Scientist: The target is the replication initiation protein from Lentisphaerota.

Target sequence: MARVLENNKPSRSIGSTKDGKLVNGKRLPTSGINFTAYGYFLIALGRNSLNDKVRVVVLDAYDIMEQSYPSVHFVYGECSWPSGGRIRPHATHRNGLSIDFMVPVKTVKGPSVLSTSIFNKYGYSLEFDEKGYCASQKCYIDFEAMAAHLIALHKAAEKHGLRIWRVIFAPELQPYLLKTEIGSDIEKTVRFSKERPWVRHDEHYHVDFVNPDEEEAIP

Starting binder: MKLTRAEKEDVVLQFVHVFLGIPPEDFPFPPEGPVLSDALYQRLMELAGDDEEAKRALRAIRRFFQ

Predicted structure:
Amino acid sequence: MARVLENNKPSRSIGSTKDGKLVNGKRLPTSGINFTAYGYFLIALGRNSLNDKVRVVVLDAYDIMEQSYPSVHFVYGECSWPSGGRIRPHATHRNGLSIDFMVPVKTVKGPSVLSTSIFNKYGYSLEFDEKGYCASQKCYIDFEAMAAHLIALHKAAEKHGLRIWRVIFAPELQPYLLKTEIGSDIEKTVRFSKERPWVRHDEHYHVDFVNPDEEEAIP
Amino acid sequence: MKLTRAEKEDVVLQFVHVFLGIPPEDFPFPPEGPVLSDALYQRLMELAGDDEEAKRALRAIRRFFQ
């Protein structure tokens, strides 16, 4: 069987984000009212596939953000293959419980999105300084919108019996999230990875979920 | 939704860069005809060799363009 067609059966995440599989993965929409995929490469490949509960959490969080931050447009990145497994170049994303989000940004004109192309690896090679400024794009990370999005993901996850297991985001930029108006909520609810990633994670944040009642999946 | 020629070229460029290590500047497309012709598809499959992830990706791209 050359590929697995999407169906209505429940998803199962097997193993860990670093070594696992996905049964009955469900694709995110290419776009919605306040979000879009980072490009057509992942859409063509089906690498916008998630565990069905994670898919619902991601969409519910975008709905929350549309109500609270209607001017912010989010961009999602790589998820999993429809059946999970190895997904180059990522070390994780193998069982439908991982998703990358491009950081929301702002300019002097207000909310914006990162301008991406193959020549900056669709944003993955952009560099932000220690204050969250990207000189090549003349924009700042919108830390308020990012913090609000992380809280929205947390709330949506709890509604669906999931938890955020960890967030990977550049350690030198994390304090700016804590300084936002909702920084105390971030500190109480979001666990940032303490490991220094081999990729800096300044232009995107990686979120891993866990279903604490799911025996087949291991954090 | 129907992709433009430039959008299809971008998908193929990202494929050759990520899976085959070919710089996007060195990958010419013909000015006319399909972005992913049968001949190009077969050549890219040959370059992928026994890389099953690359071949899966290339098959998915061809289906997406159809």

Colleague: All structures and binding effects here are computed predictions, so experiments might show something different.

Scientist: The binder's Phe64, in helix 3, rests against the target's Tyr40, Ile43 and Ala44. Would changing phenylalanine 64 to histidine tighten or loosen the grip?

Colleague: Loosen it greatly, by prediction, leaving no reliable pose. Histidine is smaller and more polar, and probably suits this hydrophobic patch poorly. The baseline remains the starting design.

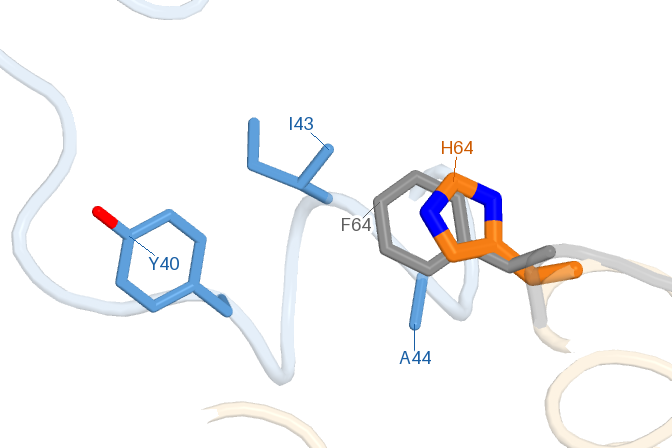
Phenylalanine 64 to histidine beside the target's Tyr40, Ile43 and Ala44, with the old side chain gray, the new one orange and target residues blue. Here and below, any dashes link polar atoms that lie close in one sampled model; some don't hold up in repeat predictions, and the text doesn't count them.

Scientist: Take glutamate 7 to glutamine with arginine 63 to alanine. Glu7 lies against the target's Tyr40, and Arg63 sits near its Arg3. Is this variant stronger or weaker?

Colleague: Stronger, as predicted, so it becomes the baseline. Gln7 keeps the Tyr40 contact, and Ala63 only grazes Arg3. Relieving repulsion between the arginines is a plausible reason, though neither change is tested alone.

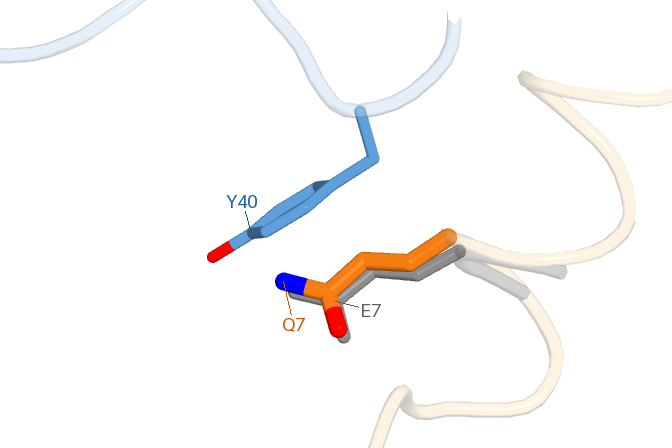
Glutamate 7 to glutamine beside the target's Tyr40.

Scientist: The binder's Ala57, in helix 3, touches the target's Leu45. True or false: alanine 57 to glycine strengthens binding.

Colleague: False; predicted binding gets weaker. Gly57 only brushes the target's Leu45 and Trp81. Losing the methyl group probably costs packing and helix stability, despite new contacts elsewhere.

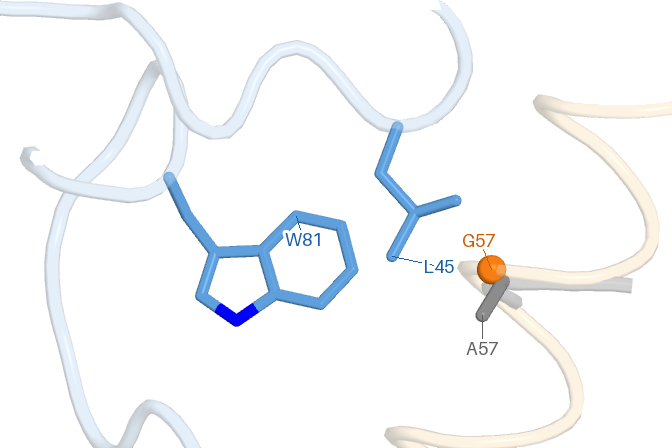
Alanine 57 to glycine near the target's Leu45 and Trp81.

Scientist: The binder's Asp51 forms a salt bridge with the target's Arg88, and Glu53 pairs with both Arg86 and Arg88. Does aspartate 51 to alanine with glutamate 53 to glutamine gain or lose affinity?

Colleague: It loses a great deal of predicted affinity, and no dependable pose emerges. Neutral side chains cannot form those salt bridges, which suggests the arginines need an acidic partner.

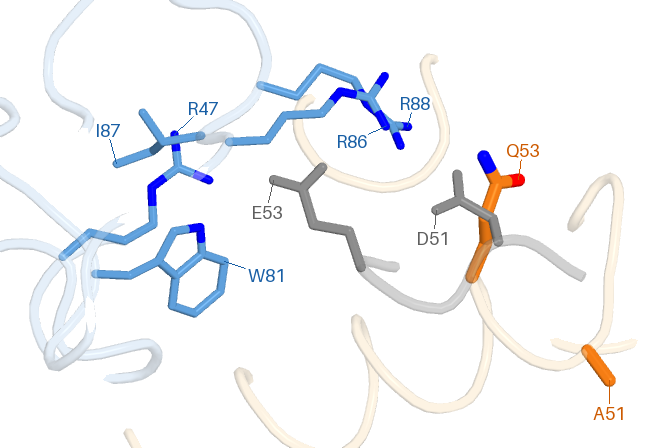
Aspartate 51 to alanine and glutamate 53 to glutamine, overlaid on the baseline's pose near the target's Arg86 and Arg88.

Scientist: Should I prioritize valine 11 to glutamate with phenylalanine 64 to tryptophan? Val11, in helix 1, meets the target's Tyr40 and Phe41, while Phe64 covers its Ile43 and Ala44.

Colleague: No; predicted binding falls sharply, and the binder's placement becomes uncertain. Glutamate may bury a charge against aromatic rings, and tryptophan may be too bulky. Either or both could be responsible.

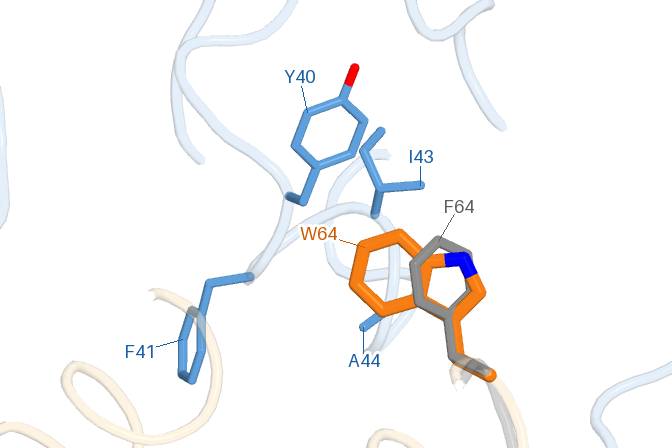
Phenylalanine 64 to tryptophan, overlaid on the baseline's pose near the target's Tyr40, Phe41, Ile43 and Ala44.

Scientist: Would phenylalanine 64 to alanine alone, at that same Ile43 and Ala44 patch on the target, tighten or loosen the grip?

Colleague: Loosen it substantially in the model. Ala64 still touches Ala44 but no longer reaches Ile43. Together with the histidine result, this suggests the site needs both size and nonpolar character.

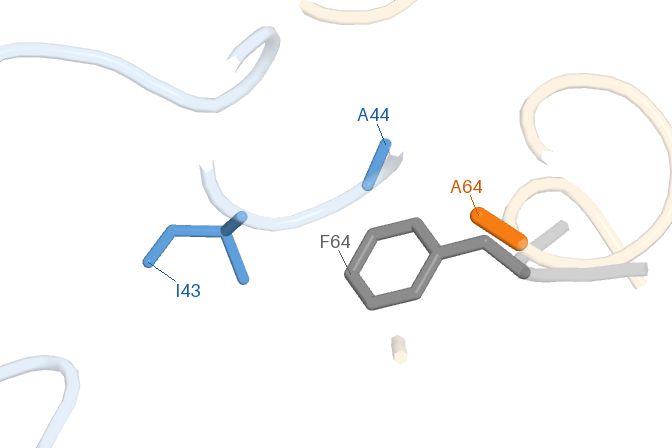
Phenylalanine 64 to alanine beside the target's Ile43 and Ala44.

Scientist: The binder's Leu13, in helix 1, nestles against the target's Ile118 and Phe119. Is the leucine 13 to isoleucine variant stronger or weaker?

Colleague: Much weaker, by prediction. Ile13 just skims Ile118, and the binder's Gln14 loses its hydrogen bond to the target's Tyr38. Isoleucine branches closer to the backbone, so shape probably matters here as well as hydrophobicity.

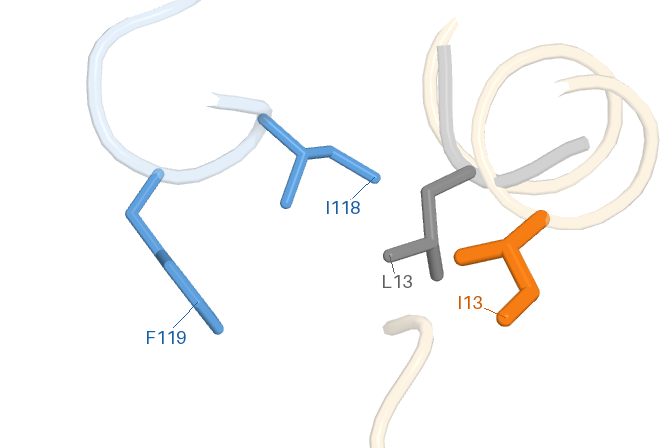
Leucine 13 to isoleucine beside the target's Ile118 and Phe119.

Scientist: True or false: aspartate 51 to serine with glutamine 66 to glycine strengthens binding. Loop residue Asp51 pairs with the target's Arg88, while the terminal Gln66 has no lasting contact.

Colleague: False; computed binding weakens. Ser51 offers Arg88 a hydrogen bond in place of the salt bridge, and the binder's Glu53 loses its bridge to the target's Arg86. Gly66 makes no steady contact, so the missing charge is the likelier cause, though it isn't isolated.

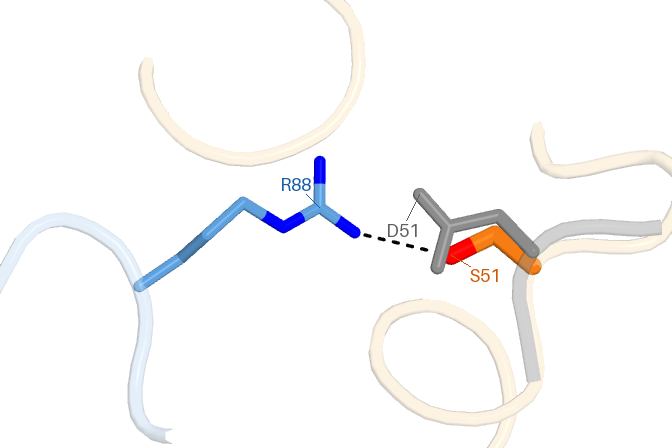
Aspartate 51 to serine beside the target's Arg88.

Scientist: The binder's Met1 touches the target's Thr30 and Tyr40, and Ile61 leans on its Leu45. Does methionine 1 to leucine with isoleucine 61 to valine gain or lose affinity?

Colleague: It is expected to lose affinity. Leu1 keeps Tyr40 but gives up Thr30, and Val61 hardly reaches Leu45. Both side chains are smaller, so thinner packing at either site could explain it.

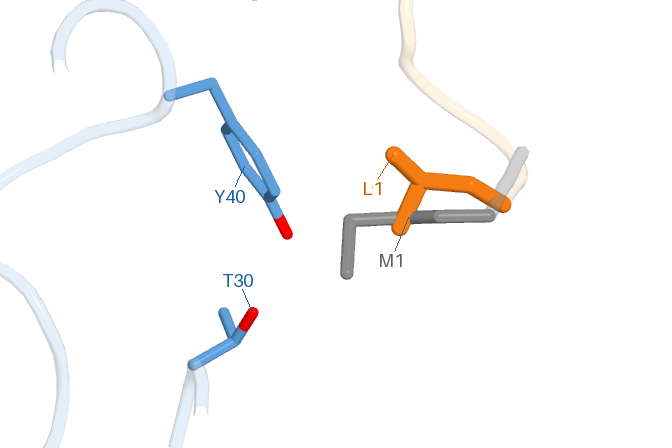
Methionine 1 to leucine near the target's Thr30 and Tyr40.

Scientist: Should I prioritize phenylalanine 15 to tyrosine with histidine 17 to phenylalanine? In helix 1, Phe15 grazes the target's Phe41, and His17 rests on its Ile118.

Colleague: No; modelled binding falls. Tyr15 settles against Phe41 and Phe17 keeps Ile118, so the contacts don't explain the decline.

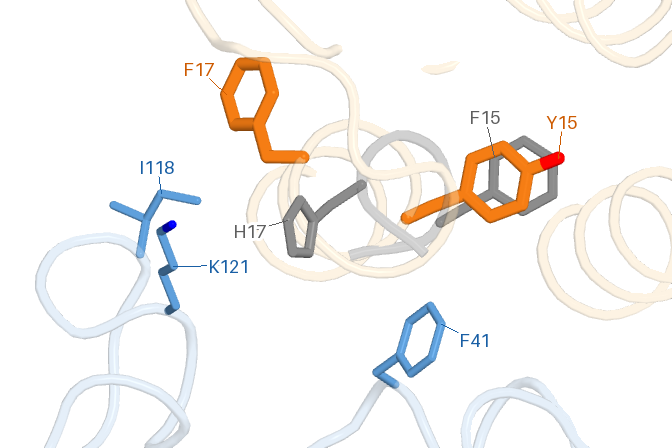
Phenylalanine 15 to tyrosine and histidine 17 to phenylalanine near the target's Phe41, Ile118 and Lys121.

Scientist: The binder's Ala60, in helix 3, makes only glancing contact with the target's Ala44 and Leu45. Would alanine 60 to arginine tighten or loosen the grip?

Colleague: Tighten it, the prediction says, and this becomes the baseline. Arg60 lies against Leu45, although the binder's Glu53 loses a hydrogen bond to the backbone of the target's Arg88. Arginine's long hydrocarbon stem probably covers nonpolar surface that alanine cannot reach.

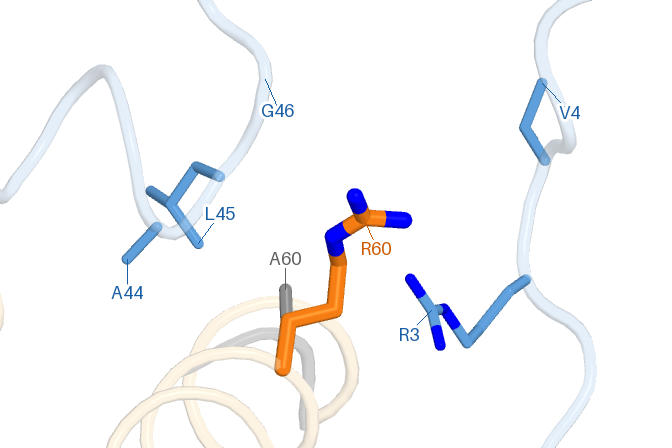
Alanine 60 to arginine near the target's Arg3, Ala44 and Leu45.

Scientist: With Arg60 in place, is phenylalanine 15 to tyrosine plus histidine 17 to phenylalanine stronger or weaker? The old residues still graze the target's Phe41 and rest on its Ile118, respectively.

Colleague: Far weaker in the prediction. Tyr15 scarcely meets Phe41, and Phe17 shifts to the target's Lys121. The binder's Leu13 loses the target's Ile118 and Phe119, and its Val18 loses Arg88. The pair may unsettle how helix 1 sits.

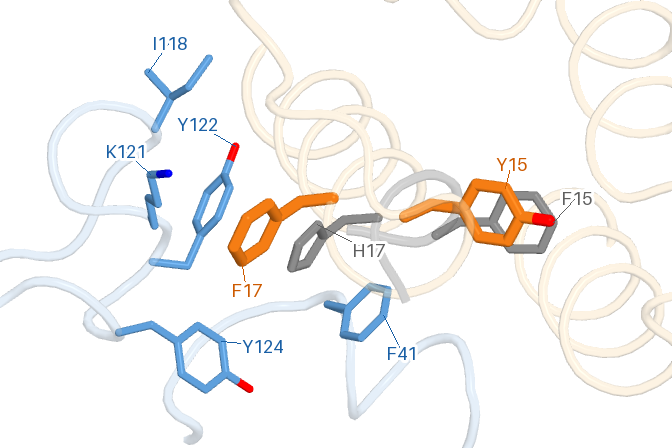
Phenylalanine 15 to tyrosine and histidine 17 to phenylalanine near the target's Phe41, Ile118, Lys121 and Tyr122.

Scientist: The binder's Phe19 contacts the target's Phe41 and Arg88, while Glu53 bridges its Arg86 and Arg88. True or false: phenylalanine 19 to leucine with glutamate 53 to aspartate strengthens binding.

Colleague: False; predicted binding gets much weaker. Leu19 keeps both partners, but Asp53 pairs only with Arg86, and several helix 1 contacts disappear. Aspartate may be too short to span the arginines, and losing the aromatic ring may also matter.

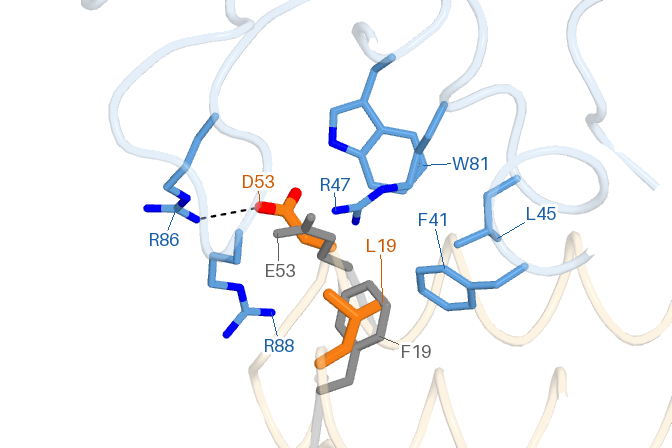
Phenylalanine 19 to leucine and glutamate 53 to aspartate near the target's Phe41, Arg86 and Arg88.

Scientist: The binder's Glu46, in helix 2, has no persistent contact with the target. Does glutamate 46 to lysine gain or lose affinity?

Colleague: Neither; predicted affinity is about the same, and the baseline keeps glutamate. Lys46 also stays clear of the target, which is probably why reversing the charge matters so little.

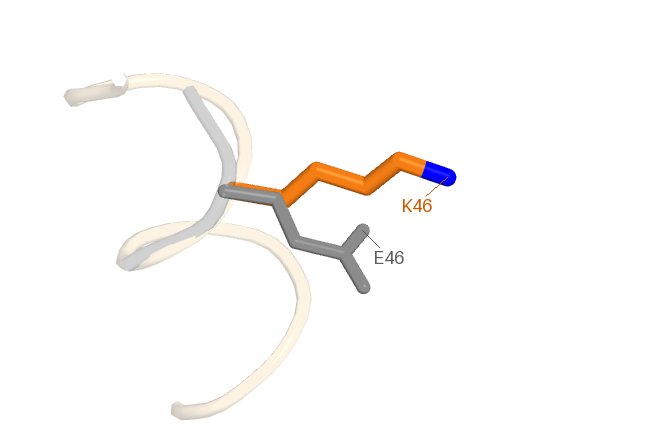
Glutamate 46 to lysine, with no target residue close enough to draw.

Scientist: Should I prioritize phenylalanine 19 to methionine with arginine 60 to asparagine? Phe19 sits against the target's Phe41 and Arg88, and Arg60 against its Leu45.

Colleague: No; expected binding drops steeply. Met19 keeps its partners and adds a backbone hydrogen bond with Arg88, but Asn60 only brushes the target's Arg3, Ala44 and Leu45. Hydrogen bonding to the target's Tyr122 also shifts. The shorter reach at 60, the missing ring at 19, or both may be responsible.

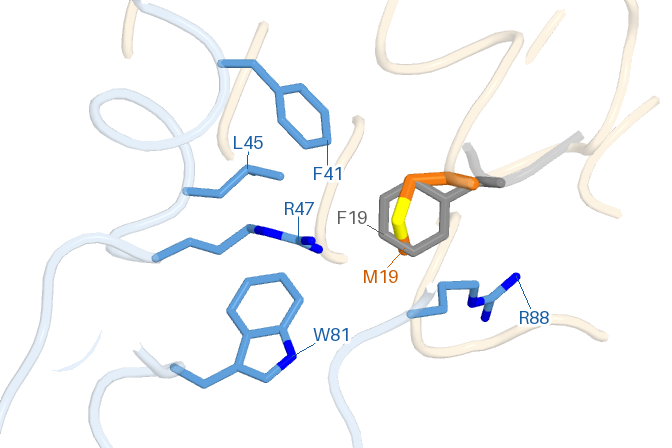
Phenylalanine 19 to methionine near the target's Phe41, Leu45 and Arg88.

Scientist: Which design comes out best overall?

Colleague: The one carrying glutamate 7 to glutamine, arginine 63 to alanine and alanine 60 to arginine. It is predicted to bind far better than the starting design, with a confidently modelled interface.

Final binder: MKLTRAQKEDVVLQFVHVFLGIPPEDFPFPPEGPVLSDALYQRLMELAGDDEEAKRALRRIRAFFQ

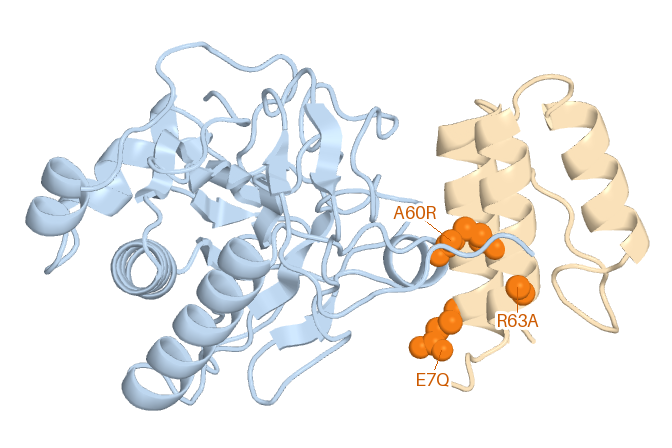
The whole final complex, with the target pale blue, the binder pale orange and side chains that differ from the start as orange spheres.

Scientist: What does this target want from a binder?

Colleague: The predictions favor close nonpolar packing on the target's helical stretch from Tyr40 to Leu45. In the binder, that means phenylalanine at 64, alanine rather than glycine at 57, and a long side chain such as arginine at 60. Met1, Val11, Phe19 and Ile61 also look worth keeping, though they are only changed alongside other residues.

Against the target's Ile118 and Phe119, the predictions favor leucine at binder position 13. Nearby, the binder's Asp10 and Gln14 hydrogen-bond to the target's Tyr122, and Gln14 also to Tyr38, although neither position is varied. The target's Arg86 and Arg88 appear to want acidic partners, with aspartate at binder position 51 and the longer glutamate at 53.

The modelled results argue against neutralizing those acids, shrinking the hydrophobic contacts, or combining Tyr15 with Phe17 in the binder. More tentatively, they disfavor a charge at binder position 11 and a positive residue at 63, beside the target's Arg3.